Designing a nanobody against a transporter associated domain

The site poses a mixed chemical problem: polar and charged side chains on a strand and loop lie close to hydrophobic patches and a helix rich in glutamate. A binder has to cover greasy surface while finding partners for the polar groups it takes out of water. The target is a transporter associated domain-containing protein from Gammaproteobacteria, and the binder is a nanobody (VHH). All structures and binding changes here are computed, and none is confirmed by measurement.

Target sequence: EVEPIRQLSRHTYAVSALTDIEKFNAFFATEFTDEEVDTFGGLVMQAFGHLPQRGEQIEFEQMDVKVTSADNRRLIQLRVTVSDEQLERMESRLVEAEEE

Starting nanobody: QVQLQESGGGLVQAGGSLRLSCAVSGSIFSLINHDWYRQAPGKQRELVASLIIAGVTEYADSVKGRFTITRDNAKNTVYLQMNSLKPEDTAVYYCHAYNLGLFAGAPPGRYWGQGTQVTVSS

Computed backbone of the complex, before any changes:
């Protein structure tokens, strides 16, 4: 089964353009609305204002987003790079072990 | 329940080396990512080194080329080899582990050790 989000390094992730915005928000600790578009690829296309080609990159809501795969009709895969501050927001939602 | 225990800290002269160890207890060692953080007095905790499940490492610019994170799956232990130590490396070092929920079989979580002091004299 295809994994919509895959960790590439501490700060970088491969993200399928078909990833639901709700799933994206839950993972990356973001609050994008999904009333006009249903997928992260849709949000990215709105941010570019056009269908970007492979290799194009944009800063999108404090994340660096690079198009790693697209065809002439749609985005396929993106690389998302997050800051240390965003990592802490993502990880502050996790259950922490109590110190003994 | 996952527990992390650091060891290997101490006092060392500038230019010296130390190896920190983080013993990981619990059933999910091989399914979890590992970091080392440090916190100097009066400063915010900072990420020093990371090792994700896939084996990719990252390092803070201030330690690149001097510090190396590794793990030994047979011993359930993560190491931080620190070479060419500088007074600026003086801090409490914390082992950190986390799972963001990307892999089946391990619940999302993050875990901290209690820290080990490293003091580098000039």
């Amino acid at each position: 089964e295809v994994e919509p989000i895959r960790q590439l390094s501490r700060h970088t992730y491969a993200v399928s353009a078909l990833t639901d915005i709700e799933k994206f928000n839950a993972f990356f600790a973001t609050e994008f609305t999904d009333e006009e578009v249903d997928t992260f690829g849709g949000l990215v296309m709105q941010a570019f204002g056009h269908l970007p080609q492979r290799g194009e990159q944009i800063e999108f809501e404090q994340m660096d987003v690079k198009v790693t795969s697209a065809d002439n009709r749609r985005l396929i895969q993106l690389r998302v790079t997050v800051s240390d501050e965003q990592l802490e927001r993502m990880e502050s939602r996790l259950v922490e072990a109590e110190e003994e | 329940q996952v527990q992390l225990q650091e060891s290997g800290g101490g006092l060392v002269q500038a230019g010296g080396s130390l190896r920190l160890s983080c013993a990981v207890s619990g059933s999910i060692f091989s399914l979890i990512n590992h970091d080392w953080y440090r916190q100097a007095p009066g400063k915010q905790r900072e990420l020093v080194a990371s090792l994700i499940i896939a084996g990719v490492t990252e390092y803070a610019d201030s330690v690149k080329g001097r510090f190396t994170i590794t793990r030994d799956n047979a011993k359930n232990t993560v190491y931080l080899q620190m070479n060419s130590l500088k007074p600026e490396d003086t801090a409490v070092y914390y082992c950190h582990a986390y799972n963001l929920g990307l892999f089946a079989g391990a619940p999302p979580g993050r875990y901290w050790g209690q820290g080990t002091q490293v003091t580098v004299s000039s």

Residues are numbered sequentially along each chain, not by an antibody scheme. Every swap is in the nanobody, and each candidate is made from, and compared with, the best design so far.

What does A54S do in CDR2?

Prediction: Computed binding goes up, and the swap is kept. Serine adds a hydroxyl, but neither it nor alanine touches the target steadily. Elsewhere, the nanobody's Tyr98 gains a hydrogen bond to target Arg10, so the benefit may be indirect.

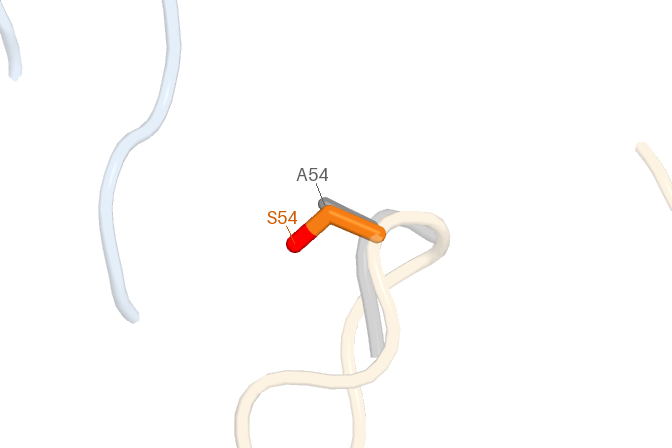
A54S, with the old side chain in gray and the new in orange; target residues, blue in close-ups, are too distant to be drawn. Here and below, any dashes link polar atoms that lie close in one sampled model; the text follows the consensus of the predictions, so the two can differ.

How does N33T fare in CDR1?

Prediction: It ranks far worse and is dropped. Asn33 hydrogen-bonds to target Gln7, and with threonine there is no reliable model of the complex. The shorter, branched side chain probably cannot place its hydroxyl where the amide reaches.

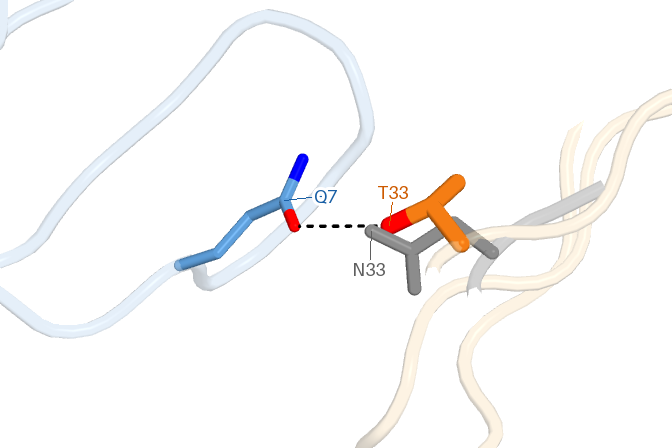
N33T beside target Gln7.

What follows from F103N in CDR3?

Prediction: The swap is predicted to strengthen binding and is carried forward. Neither residue has a steady target partner, so contacts do not explain the gain from exchanging an aromatic ring for a small amide.

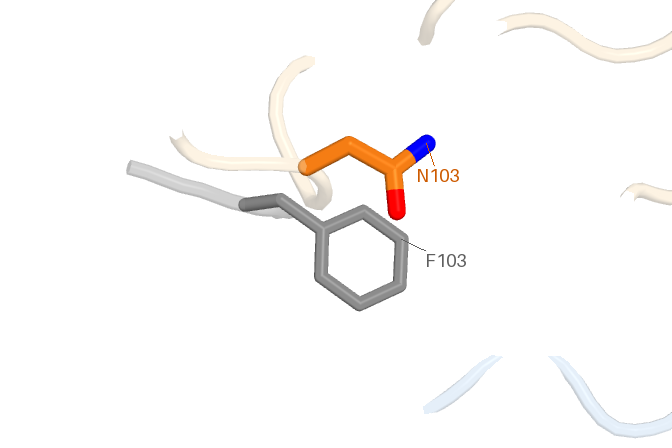
F103N, with no target residue near enough to draw.

What about I32N in CDR1?

Prediction: Computed binding goes down, and Ile32 stays. Neither side chain makes lasting contact with the target. Losing the hydrophobic group might unsettle the loop that presents the neighboring Asn33, but that is conjecture.

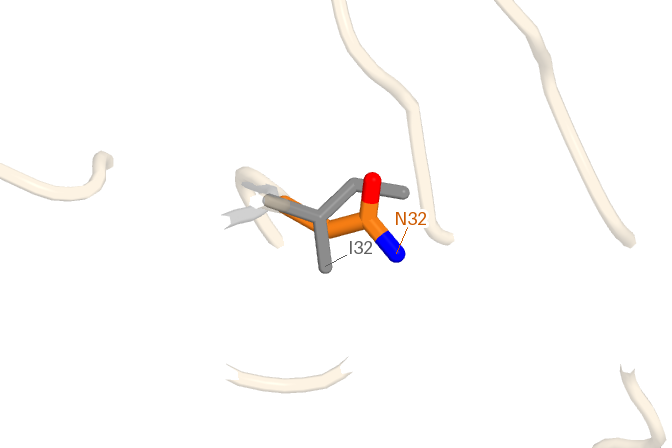
I32N, with no target residue near enough to draw.

How do V56L in CDR2 and Y98A and G109K in CDR3 act together?

Prediction: The candidate underperforms badly in silico and is dropped. Leu56 rests against target Ser9 as valine does, and Lys109, like glycine, only grazes target Leu94 and Val95. Ala98 gives up tyrosine's hydrogen bonds to target Gln7 and Arg10 and its packing against Arg10, merely brushing Glu91 and Leu94. The nanobody's Asp35 also ends up near the like-charged target Glu91, and its Glu58 stops packing against Ser9. Losing the tyrosine is a likely cause, though no swap is isolated.

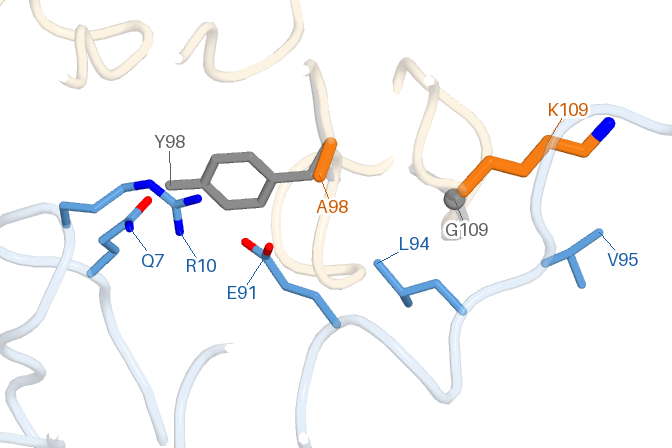
Y98A and G109K with target Gln7, Arg10, Glu91, Leu94 and Val95.

What happens with V56F in CDR2?

Prediction: Predicted binding is reduced, so valine remains. Val56 sits against target Ser9, whereas phenylalanine only skims Leu8, and the nanobody's Glu58 also loses its packing against Ser9. The ring seems to fit this spot less well than a compact side chain.

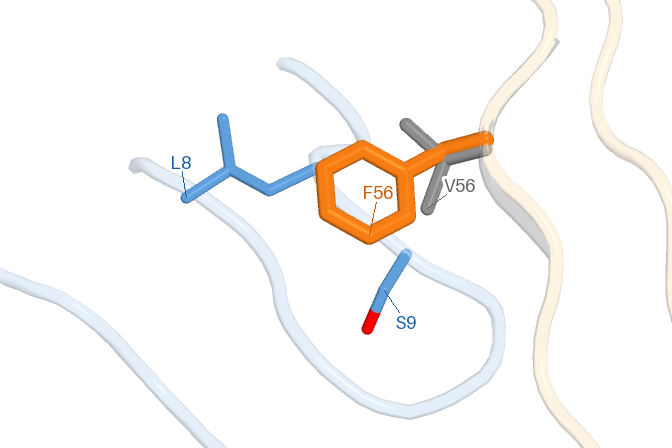
V56F beside target Leu8 and Ser9.

What comes of combining D35E in CDR1 with N99R and G109D in CDR3?

Prediction: The combination ranks far worse and is discarded. It cannot be placed on the target with confidence. Asp35 forms a salt bridge with target Arg10, which the longer glutamate might misalign despite its matching charge. The other swaps put charges where the nanobody lightly touches the hydrophobic target residues Leu94 and Val95. Any of these could contribute.

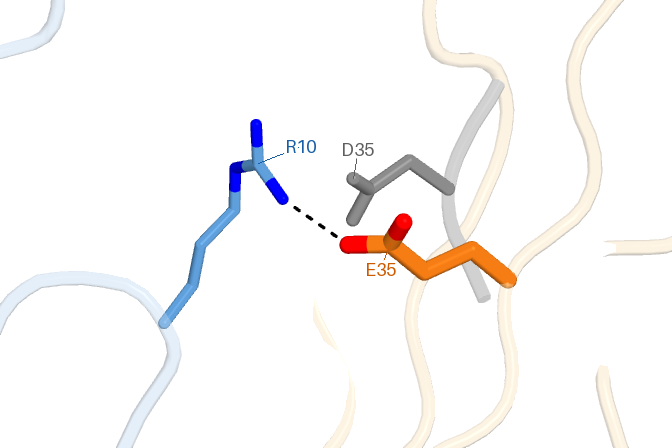
D35E beside target Arg10.

How does CDR3 respond to L100Y, L102M and G109R?

Prediction: Computed binding falls sharply, and none is kept. No dependable complex emerges. Beforehand, Leu100 lies against target Tyr13 and Phe27, and Leu102 against Ile5 and Phe27. Bulkier tyrosine and more flexible methionine may spoil that hydrophobic fit, although the arginine introduced near target Leu94 and Val95 could also be responsible.

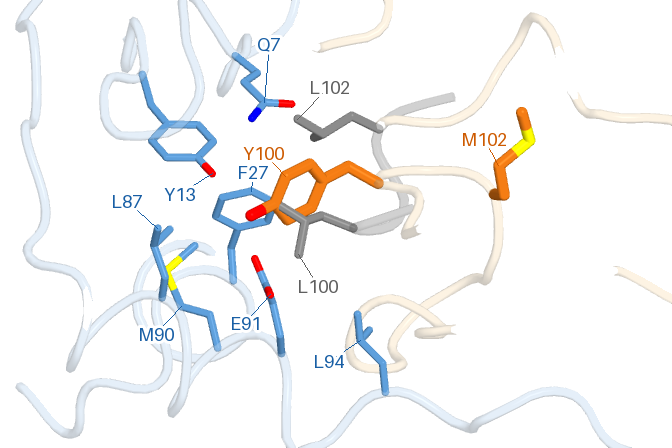
L100Y and L102M, laid onto the earlier pose, with target residues including Tyr13, Phe27, Leu87 and Met90.

What is the effect of N33T, E58K and L102I, one in each CDR?

Prediction: They are predicted to weaken binding greatly and are dropped. The binding mode becomes uncertain. N33T, which removes the amide bonded to target Gln7, does this much alone. E58K also reverses the charge of a residue that hydrogen-bonds to target Ser9, His11 and the Arg10 backbone, while L102I reshapes the side chain against Ile5 and Phe27. Their shares cannot be separated here.

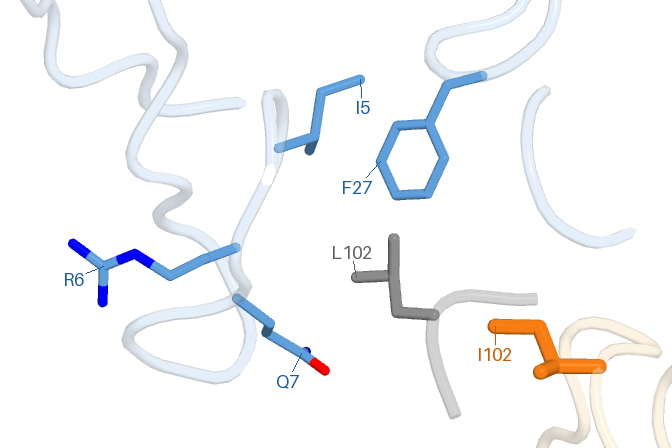
L102I, laid onto the earlier pose, with target Ile5, Arg6, Gln7 and Phe27.

What does Y98N do in CDR3?

Prediction: It ranks far worse, and Tyr98 stays. Asparagine hydrogen-bonds to target Glu91 in place of tyrosine's contacts with Gln7 and Arg10. The nanobody shifts: its Asp35 and Ser50 no longer pack against Arg10, and its Glu58 loses the hydrogen bond to Ser9. Tyrosine's long ring and polar tip appear to hold the surrounding interface in register.

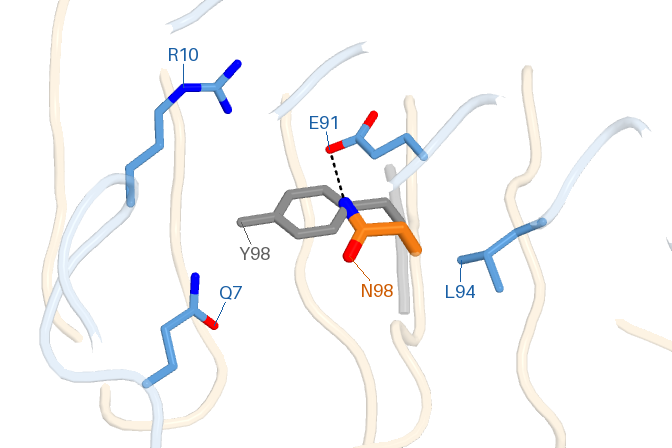
Y98N with target Gln7, Arg10, Glu91 and Leu94.

How do L31I in CDR1 and N103G and R110F in CDR3 fare together?

Prediction: The candidate outperforms the best design so far in silico, and all three swaps are carried forward. Position 31 still has no steady target contact, and Gly103 just brushes target Glu3. Arg110 forms salt bridges with target Glu88 and Glu91, packs against Glu91, Leu94 and Glu96, and shares a backbone hydrogen bond with Val95. Phe110 gives up those polar links and lies against Glu91, Leu94 and Val95.

The nanobody also repositions, and its His96 gains a hydrogen bond to target Glu91. Its Tyr37 and Glu58 lose their hydrogen bonds to Arg10, and its Tyr111 leaves target Ala97. Covering the helix's hydrophobic surface with a ring may be worth more than the salt bridges, but the gain cannot be assigned to one swap.

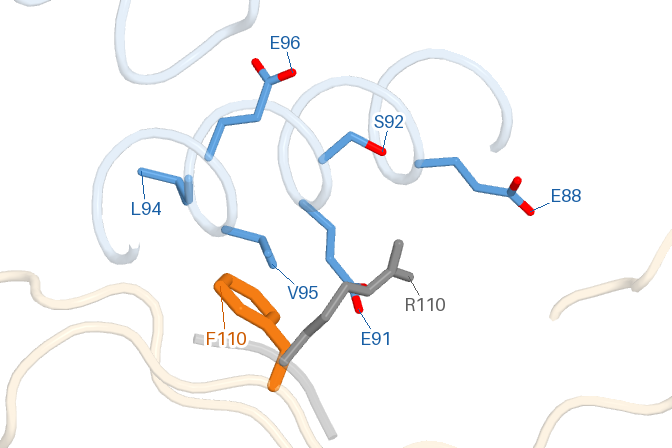
R110F with target Glu88, Glu91, Ser92, Leu94, Val95 and Glu96.

What about Y98L in CDR3?

Prediction: Predicted binding is greatly reduced, and the swap is dropped. No convincing bound arrangement remains. Leucine has neither the flat ring that lies against target Arg10 nor a hydroxyl to bond with Gln7 and Arg10, suggesting that hydrophobic bulk alone is insufficient here.

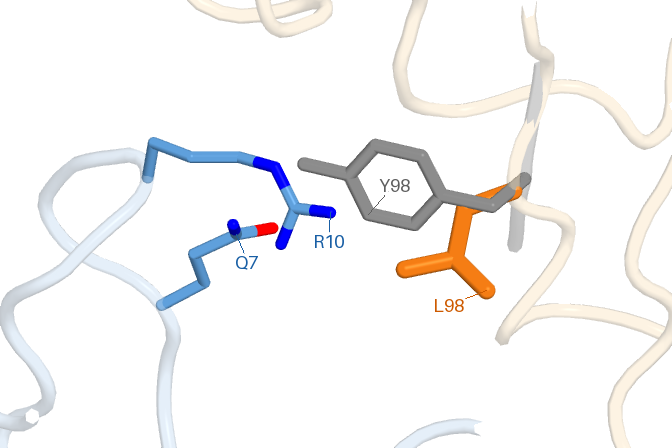
Y98L, laid onto the earlier pose, with target Gln7 and Arg10.

What follows from N33Y, S50Q and A104K, one in each CDR?

Prediction: Computed binding drops steeply, and the candidate is set aside. Its position on the target is unresolved. Tyrosine replaces the amide bonded to target Gln7, and glutamine enlarges a small residue tucked against Arg10, so crowding is plausible at either place. Ala104 only grazes target Glu3, and the lysine's part is unknown.

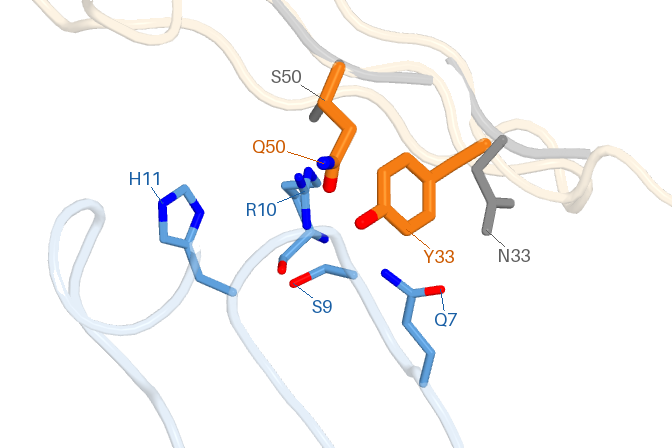
N33Y and S50Q, laid onto the earlier pose, with target Gln7, Ser9, Arg10 and His11.

How does N33S fare in CDR1?

Prediction: It ranks far worse, so Asn33 remains. Like threonine, serine yields no trustworthy complex. A small polar side chain is apparently not enough, and the hydrogen bond to target Gln7 seems to need asparagine's reach and geometry.

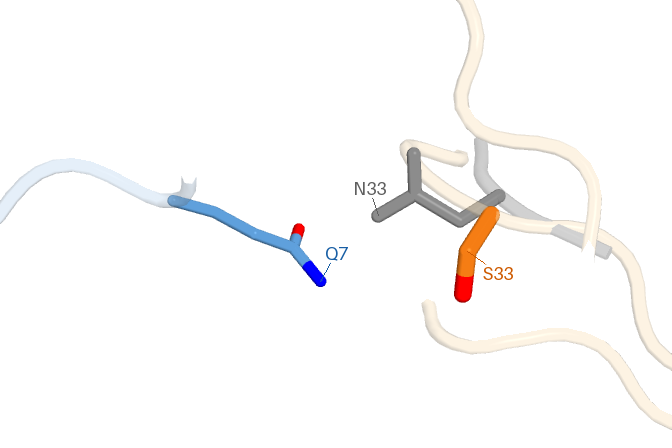
N33S, laid onto the earlier pose, beside target Gln7.

What happens with D35V in CDR1, E58Y in CDR2 and H96Y in CDR3?

Prediction: The set is predicted to weaken binding severely and is not kept. No reliable placement is found. Valine cannot form Asp35's salt bridge with target Arg10, while the tyrosines replace Glu58, bonded to target Ser9 and His11, and His96, bonded to target Glu91. Disrupted polar pairing is a likely reason, with no single swap isolated.

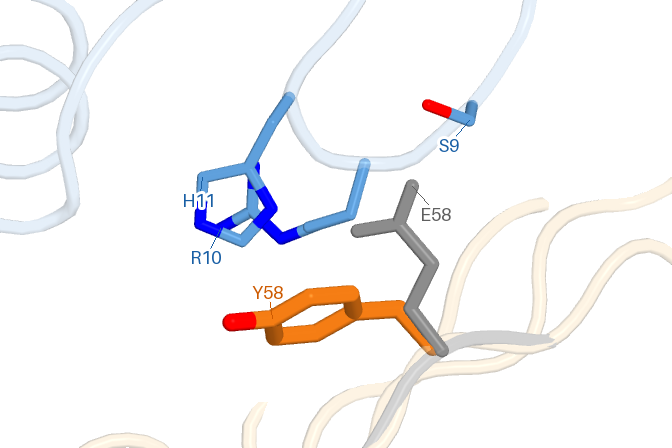
E58Y, laid onto the earlier pose, with target Ser9, Arg10 and His11.

What does P107G do in CDR3?

Prediction: Predicted binding is essentially unchanged, and proline stays. Pro107 makes only glancing contact with target Glu98, and glycine has no steady partner. Neither that contact nor proline's rigidity seems to matter much.

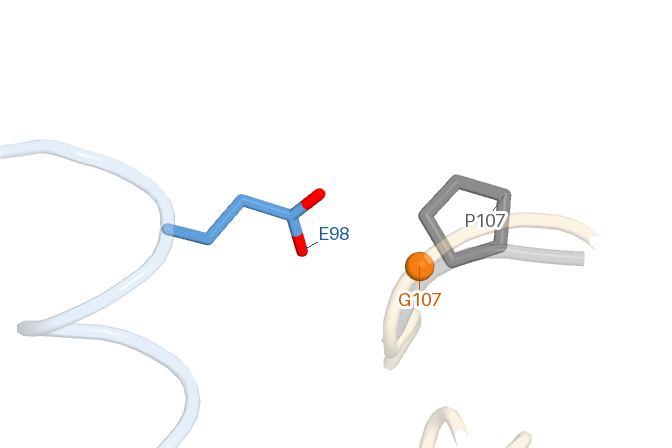
P107G beside target Glu98.

What is the effect of L102I alone in CDR3?

Prediction: It ranks about the same and is not adopted. Leucine lies against target Ile5, Arg6 and Phe27, and isoleucine against Glu3 and Phe27. Keeping a hydrophobic group on Phe27 may be what counts. This also suggests that L102I is not the main liability in its earlier combination, though the background differs.

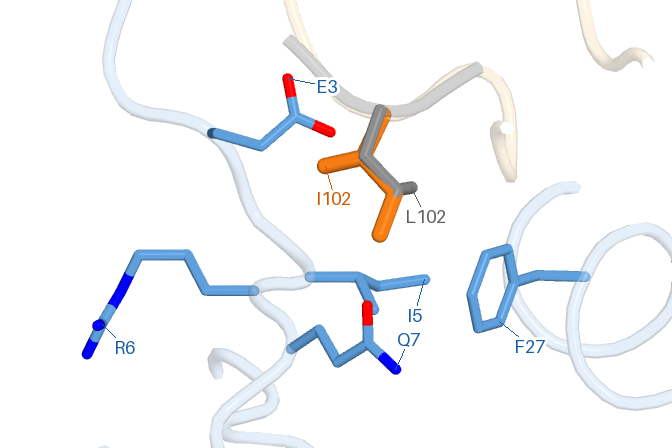
L102I with target Glu3, Ile5, Arg6, Gln7 and Phe27.

How does E58D fare in CDR2?

Prediction: Computed binding holds about level, and Glu58 stays. The shorter aspartate retains the negative charge and the hydrogen bond to target His11, but loses the contacts with Ser9 and Arg10. Those appear dispensable when the acid and its His11 bond remain.

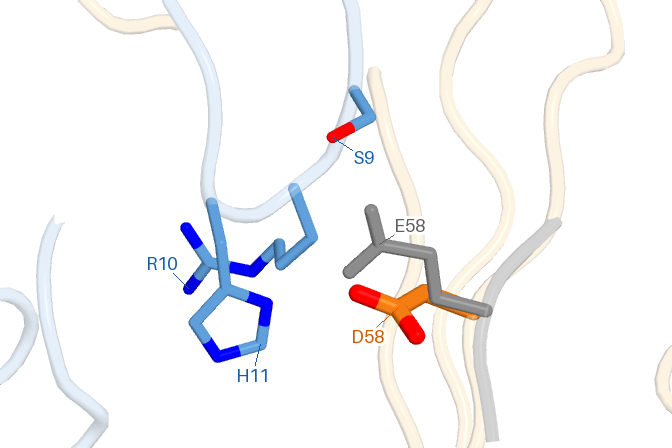
E58D with target Ser9, Arg10 and His11.

The best design overall carries L31I, A54S, F103G (by way of asparagine) and R110F. It ranks far better than the start in predicted binding, and its interface is modelled with confidence.

Final nanobody: QVQLQESGGGLVQAGGSLRLSCAVSGSIFSIINHDWYRQAPGKQRELVASLIISGVTEYADSVKGRFTITRDNAKNTVYLQMNSLKPEDTAVYYCHAYNLGLGAGAPPGFYWGQGTQVTVSS

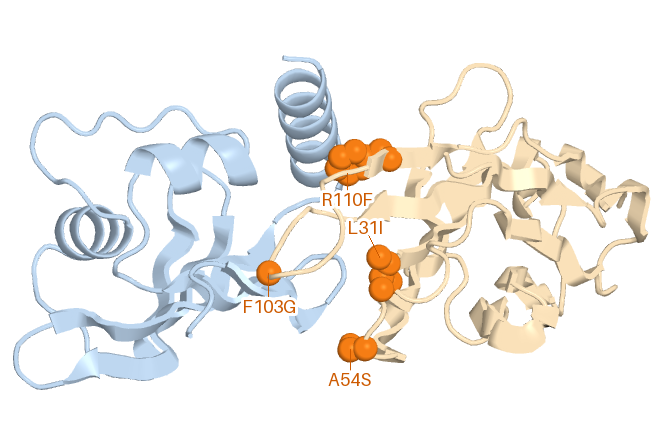
The whole final complex, with the target in pale blue, the nanobody in pale orange and the side chains that differ from the start as orange spheres.

What does this target want from a binder?

The predictions favor a precise polar fit around target Gln7 and Arg10. The clearest needs are the nanobody's Asn33, whose amide meets Gln7, and Tyr98, which engages both. Asp35 supplies a countercharge to Arg10 and the small Ser50 sits against it, although neither is changed alone. Either acid at position 58 serves target His11, and compact Val56 joins Ile52 against target Ser9.

For the hydrophobic patches, the predictions favor aliphatic side chains at nanobody positions 100 and 102 against target Phe27, with leucine or isoleucine acceptable at 102. The best design also lays Phe110 on target Leu94 and Val95, a choice supported only in combination. Along that helix, the nanobody's His96 and framework Trp112 hydrogen-bond to target Glu91, and its framework Arg45 pairs with target Glu88.

The predictions argue against shortening Asn33, removing Tyr98's ring and hydroxyl, or putting phenylalanine at 56 or asparagine at 32. More tentatively, they disfavor crowding target Arg10 or stripping away the nanobody's acids around it.